Researcher: This site on a Bacillaceae adhesin mixes hydrophobic strand residues with open backbone groups and acidic side chains. How can a minibinder cover the greasy parts while satisfying the polar ones?

The target is: MNITNEAKEVLLNAMEENKSEGIRFFLNQGGCCGPQIGVSLDSAQATDKVEEINGVSVAFDTNVITMTDDITLDIQDGGLVLVGVPDSGCC

The starting binder, of 94 residues, is: SRFSALAKLIEKMVDVVVGAEPKDVVKAIAKNFSEKEIIKVFRKELKKGSKEEVGKALYKFMRKNLVKKLGGKAKKYANNMMIYLSHLLKWAAQ

Predicted structure:
């Protein structure tokens, strides 16, 4: 996975403000479109895969590891977005 | 539902944030909702479920309500909201 420099700046500022050591990707079950990938300022869980990406500590929930290989975390219109996630807006 | 207080809070919060640009979501929340009141709702729900269960419900309620109001723009708001609210949920769980 990739994190753009714009996303890195936003995330590092948020982590500093909230005294978080990193971000965590999780899988949210639900909706008629299937699972959704979410991002949070949370500590790594014992079973997470942890990597450093563009200077950002990233923890991956076990259920999301294979889904994030080709994803870019970016800023679009001031919003934090995952680029390369399959469109699941079927609802 | 199991987390009805959270669902009501998120519904009201989405009504406020859809009037803002994605970059201003946190400001809009902070202006209209006190952190003390948000943490109180989280602590109430944490008596019923784990931090992980509450966090997943939080994201689900946000996405559901944002999609209703914004359609395809919903994800630009959801992640900004989740970054802020997950911090408060972490605080509430300590």
């Amino acid at each position: 996975m990739n994190i753009t420099n714009e996303a890195k700046e936003v995330l590092l500022n948020a982590m500093e403000e909230n005294k978080s050591e990193g971000i965590r990707f999780f899988l949210n079950q639900g909706g008629c479109c299937g699972p959704q990938i979410g991002v949070s300022l949370d500590s790594a869980q014992a079973t997470d895969k942890v990597e450093e990406i563009n200077g950002v500590s990233v923890a991956f929930d076990t259920n999301v590891i294979t889904m994030t290989d080709d994803i870019t975390l970016d800023i679009q219109d001031g919003g934090l977005v995952l680029v390369g996630v399959p469109d699941s807006g079927c609802c | 539902s199991r987390f009805s207080a959270l669902a009501k809070l998120i519904e009201k919060m989405v009504d406020v944030v859809v009037g803002a640009e994605p970059k201003d979501v946190v400001k809009a929340i902070a202006k209209n909702f006190s952190e003390k009141e948000i943490i109180k709702v989280f602590r109430k729900e944490l008596k019923k479920g784990s931090k992980e269960e509450v966090g997943k419900a939080l994201y689900k309620f946000m996405r559901k309500n944002l999609v209703k109001k914004l359609g395809g723009k919903a994800k630009k708001y959801a992640n900004n909201m989740m970054i802020y609210l997950s911090h408060l949920l972490k605080w509430a769980a300590q």

Modeller: Every structure and outcome here is computed, with each effect read from the score of a predicted interface and none confirmed by experiment.

Researcher: Each round alters the current lead, initially that starting binder. What comes of Lys60 to Ser, Asn79 to Leu and His87 to Ala?

Modeller: The combination ranks worse. In the lead, Asn79 on helix 5 rests against target Val39 and Leu80 and hydrogen-bonds to the Leu80 backbone. Binder His87 hydrogen-bonds to target Asn18, while Lys60 only grazes target Asn28. The variant has no reliable placement, and no single replacement can be blamed.

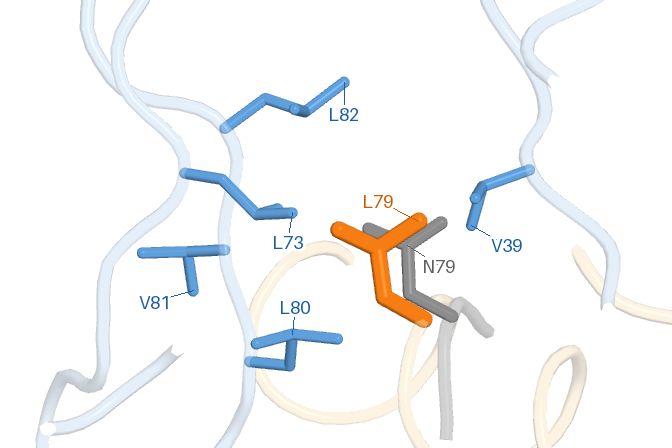
Binder Asn79 to Leu near target Val39 and Leu80, with the old side chain gray, the new one orange and target residues blue. Each close-up shows one of several predicted models, with close polar atoms joined by dashes; the text goes by what most predictions agree on, which may be fewer bonds.

Researcher: What about Ala30 to Arg, on helix 2?

Modeller: That is a large predicted loss. Alanine has no persistent target contact, and the arginine variant cannot be placed confidently, so contacts leave this unexplained.

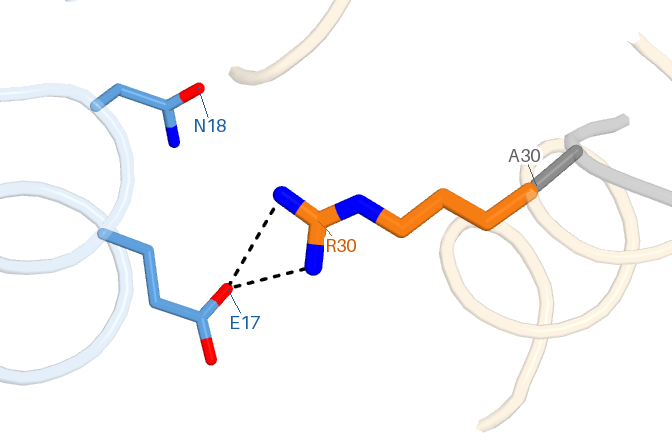
Binder Ala30 to Arg near target Glu17 and Asn18.

Researcher: And Ile83 to Val, on helix 5?

Modeller: It is far inferior by the score. Isoleucine nestles against target Val39, Ser40, Leu41 and Leu80. Valine is one carbon shorter and may underfill that patch, though its pose is uncertain.

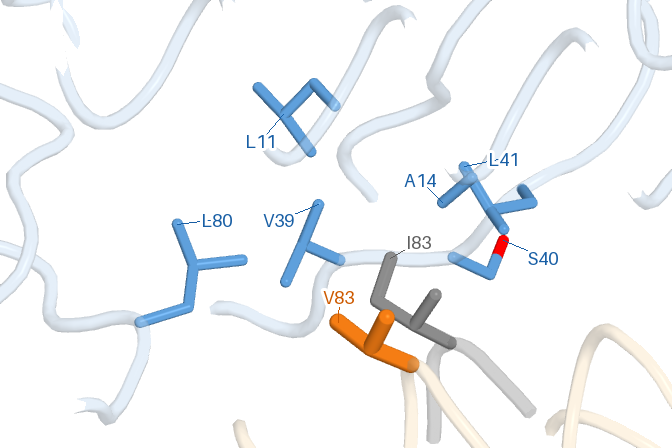
Binder Ile83 to Val near target Val39, Leu41 and Leu80.

Researcher: How does Pro22 to Asn fare?

Modeller: It ranks far worse. This loop proline only brushes target Asp77, Gly78 and Gly79, and the variant has no dependable pose. Perhaps the ring matters by restraining the binder's backbone.

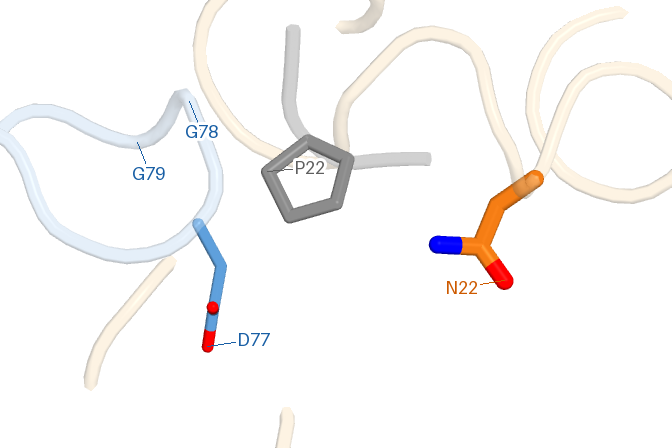
Binder Pro22 to Asn, overlaid on the earlier pose, near target Asp77, Gly78 and Gly79.

Researcher: Take Lys76 to Gln, Ile83 to Val and Lys90 to Arg, all on helix 5.

Modeller: Together they are computed to be strongly unfavorable. Glutamine lacks the charge for Lys76's salt bridge to target Asp77, while Lys90 only skims the target loop around Asp42. New contacts are uncertain, and the valine, costly alone, may suffice to explain the loss.

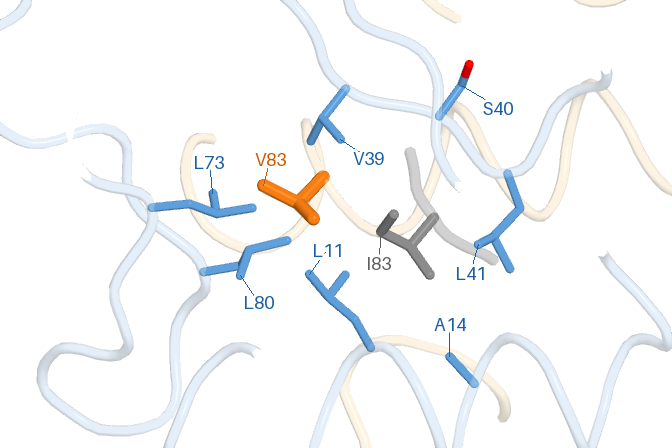
Binder Ile83 to Val, overlaid on the earlier pose, near target Val39 and Leu41.

Researcher: What of Tyr59 to Phe, Lys60 to Ser and Asn79 to Leu?

Modeller: That set is inferior by the score. Tyr59, on helix 4, lies against target Phe26, Asn28 and Gly38 and hydrogen-bonds to the target's Ile37 backbone. Phenylalanine lacks its hydroxyl and leucine lacks Asn79's amide, so backbone bonding may suffer, but the pose is unresolved and the effects are inseparable.

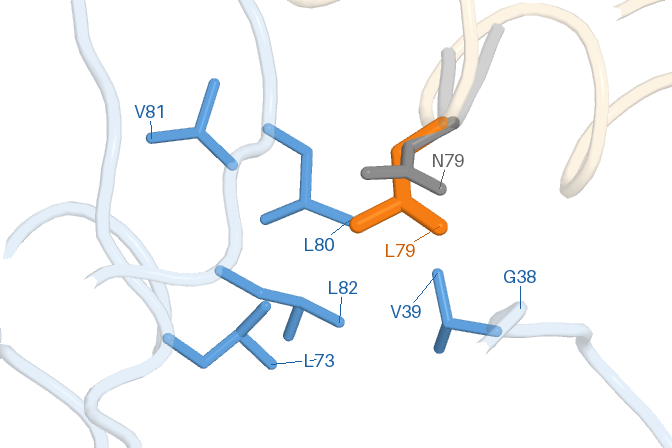
Binder Asn79 to Leu, overlaid on the earlier pose, near target Val39 and Leu80.

Researcher: And Ile83 to Met?

Modeller: It is a predicted loss, milder than with valine. No trustworthy pose emerges. Since both alternatives are hydrophobic, I infer that the patch around target Val39 prefers isoleucine's particular size and branching.

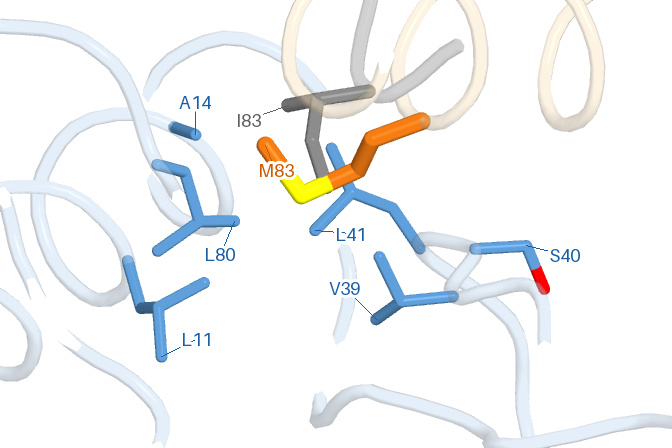
Binder Ile83 to Met near target Val39, Leu41 and Leu80.

Researcher: What does Asn79 to Trp do?

Modeller: The design ranks far worse. Its placement is unclear, but a bulky indole probably cannot reproduce the small amide's fit against the backbone of target Leu80.

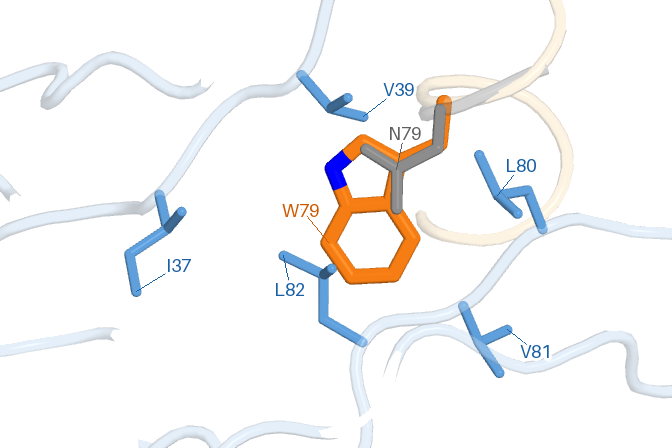
Binder Asn79 to Trp near target Ile37, Val39 and Leu80.

Researcher: Consider Lys76 to Thr, Asn79 to Leu and Lys90 to Asn.

Modeller: They are computed to be unfavorable, so the starting binder remains the lead. The charge facing target Asp77 and the amide facing target Leu80 both disappear. Either could matter, though there is no credible pose to inspect.

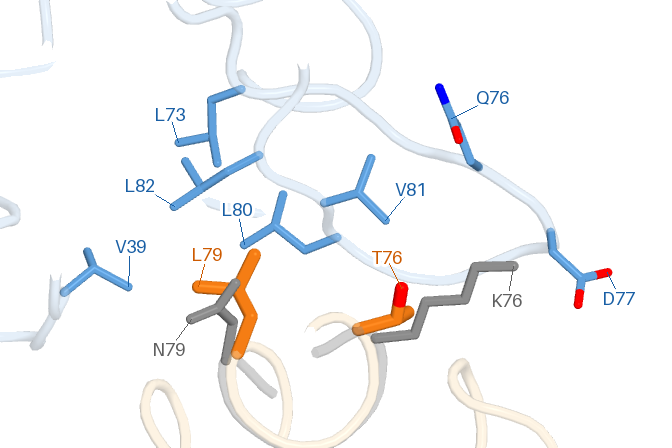
Binder Asn79 to Leu and Lys76 to Thr near target Asp77, Leu80 and Val81.

Researcher: How about Arg2 to Ser, Ala30 to Arg and His87 to Gly?

Modeller: This is a large predicted gain, and all three carry forward in the current lead. Arg30 forms a salt bridge with target Glu17, where alanine made no steady contact. Gly87 gives up histidine's hydrogen bond and merely grazes target Asn18 and Leu41, and Ile83 loses contact with target Leu80. Binder position 2, in a loop, has no lasting contact either way. Arg30 alone ranks far worse, so its effect seems to depend on its companions. Removing the histidine might make room for it, but no round isolates that.

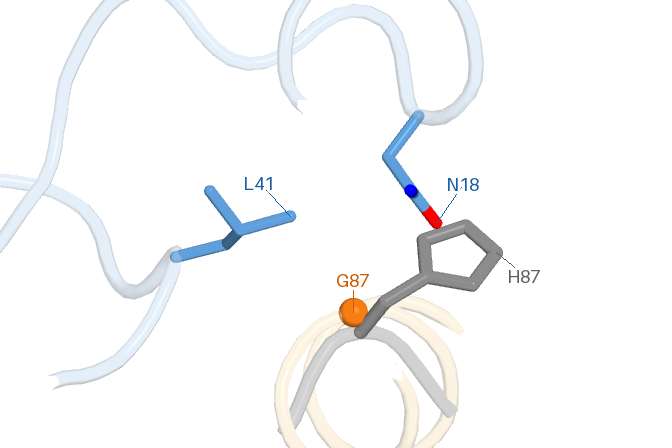
Binder His87 to Gly near target Asn18 and Leu41.

Researcher: On that lead, what follows from Arg63 to Glu, on helix 4?

Modeller: It is far inferior by the score. Arginine only brushes target Gln36, and glutamate brushes that residue and Asn28. Elsewhere, hydrogen bonds vanish between the binder's Lys56 backbone and target Asn28, and between Tyr59 and the target's Ile37 backbone. The charge reversal may therefore act through its neighbors.

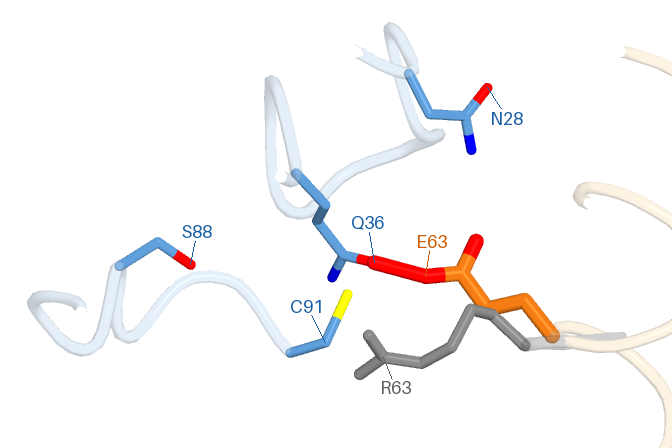
Binder Arg63 to Glu near target Asn28 and Gln36.

Researcher: And Met82 to Leu, on helix 5?

Modeller: A large predicted loss results. Methionine leans on target Phe26, and leucine keeps that contact while adding target Val39, so the contacts don't explain it. Possibly an unbranched chain fits the ring more comfortably.

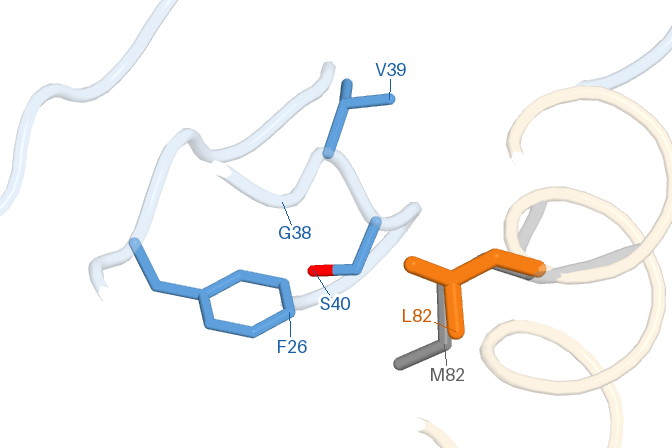
Binder Met82 to Leu near target Phe26 and Val39.

Researcher: What happens with Tyr59 to Pro?

Modeller: It is computed to be highly unfavorable. Of tyrosine's target partners, proline retains only Phe26, and the binder's Lys56 backbone loses its bond to target Asn28. Binder Arg63 gains contacts with target Gly34 and Gln36, apparently without compensating. Proline may also distort helix 4.

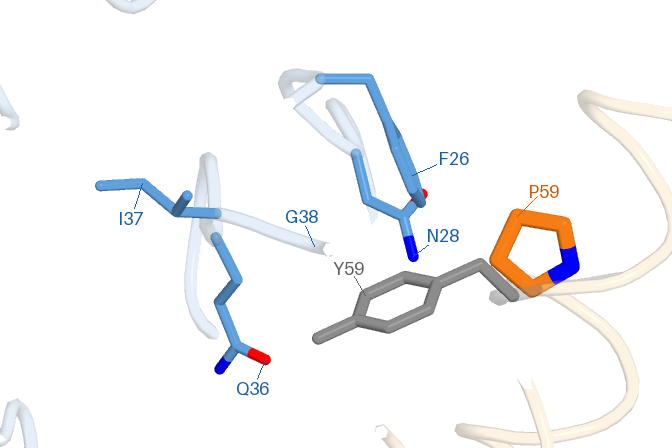
Binder Tyr59 to Pro near target Phe26, Asn28 and Ile37.

Researcher: How does Lys90 to Tyr compare?

Modeller: It ranks far worse. In this lead, lysine hydrogen-bonds to target Ser43. Tyrosine only skims target Asn18, Leu41 and Asp42, and the binder shifts. A flexible, positive side chain probably suits this acidic loop better.

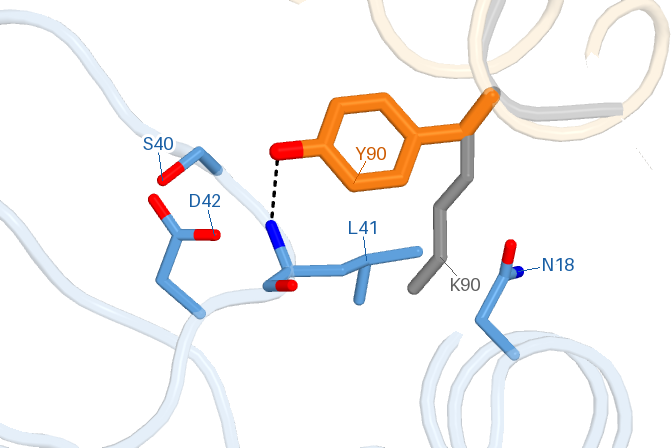
Binder Lys90 to Tyr near target Asn18, Leu41 and Asp42, with the old binder overlaid on the new pose.

Researcher: And Lys76 to Ala?

Modeller: That is inferior by the score. Alanine touches target Gly79 but gives up the salt bridge to target Asp77 and the packing against Val81. New contacts from Ile83 to target Leu80 and from Lys90 to the target's Lys19 backbone seem not to repay that.

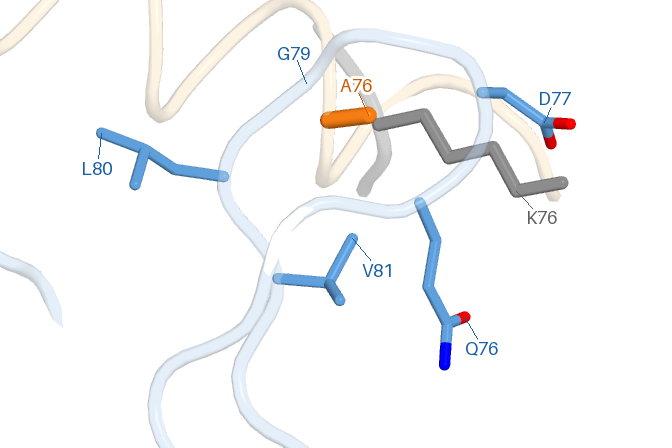
Binder Lys76 to Ala near target Asp77, Gly79 and Val81.

Researcher: What about Gly55 to Leu, on helix 4?

Modeller: It is superior by the score and becomes the current lead. Glycine makes no steady contact, whereas leucine settles against target Phe26 and Ser40, plausibly filling unused space beside the ring. Binder Tyr59 also reaches target Gln36 and Ile83 reaches target Leu11, while Lys76 leaves target Val81.

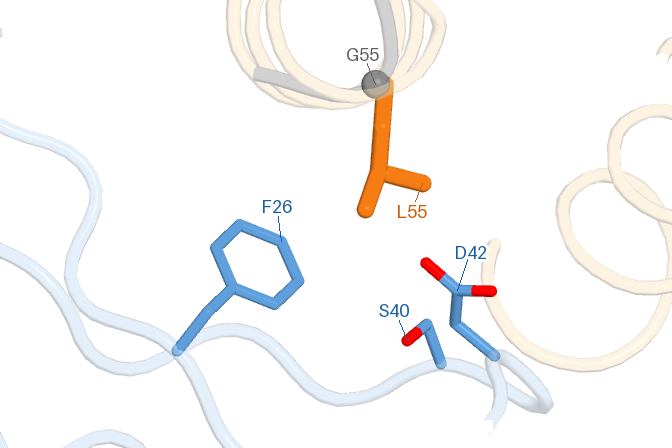
Binder Gly55 to Leu near target Phe26, Ser40 and Asp42.

Researcher: Which design ranks highest overall?

Modeller: The one carrying Arg2 to Ser, Ala30 to Arg, Gly55 to Leu and His87 to Gly. It ranks far better than the start, and its interface is confidently predicted.

Its sequence is: SSFSALAKLIEKMVDVVVGAEPKDVVKAIRKNFSEKEIIKVFRKELKKGSKEEVLKALYKFMRKNLVKKLGGKAKKYANNMMIYLSGLLKWAAQ

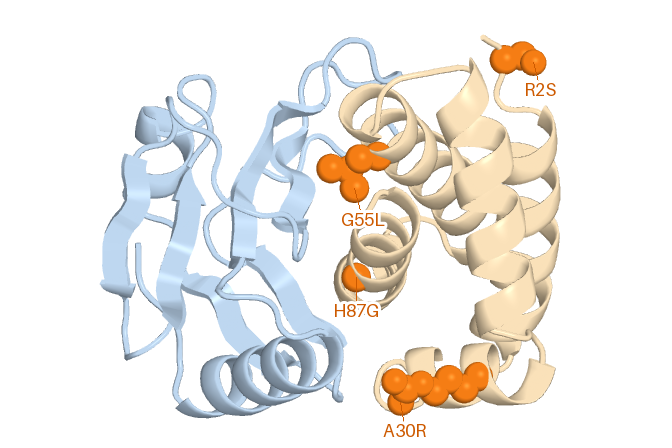
The whole final complex, with the target pale blue, the binder pale orange and side chains that differ from the start as orange spheres.

Researcher: So what does this target want from a binder?

Modeller: The predictions favor a closely fitted hydrophobic center from helices 4 and 5, with binder Leu55, Tyr59 and Met82 around target Phe26, and Ile83 against target Leu11, Val39 and Leu41. Polar groups meet the target's backbone: binder Tyr59 bonds to target Ile37, Asn79 and Asn80 to target Leu80, and Ser86 to target Leu41, although binder positions 80 and 86 are never varied.

Around that center they favor positive side chains, with Lys76 at target Asp77, Lys90 at target Ser43 and the unvaried Lys51 at target Asp42. Arg30 at target Glu17 is supported only in company with Ser2 and Gly87.

They disfavor reshaping the binder's Met82 or Ile83, even conservatively, trading Pro22 for asparagine, or stripping Lys76 to alanine. They also weigh against bulky aromatics at 79 or 90, proline at 59 and glutamate at 63.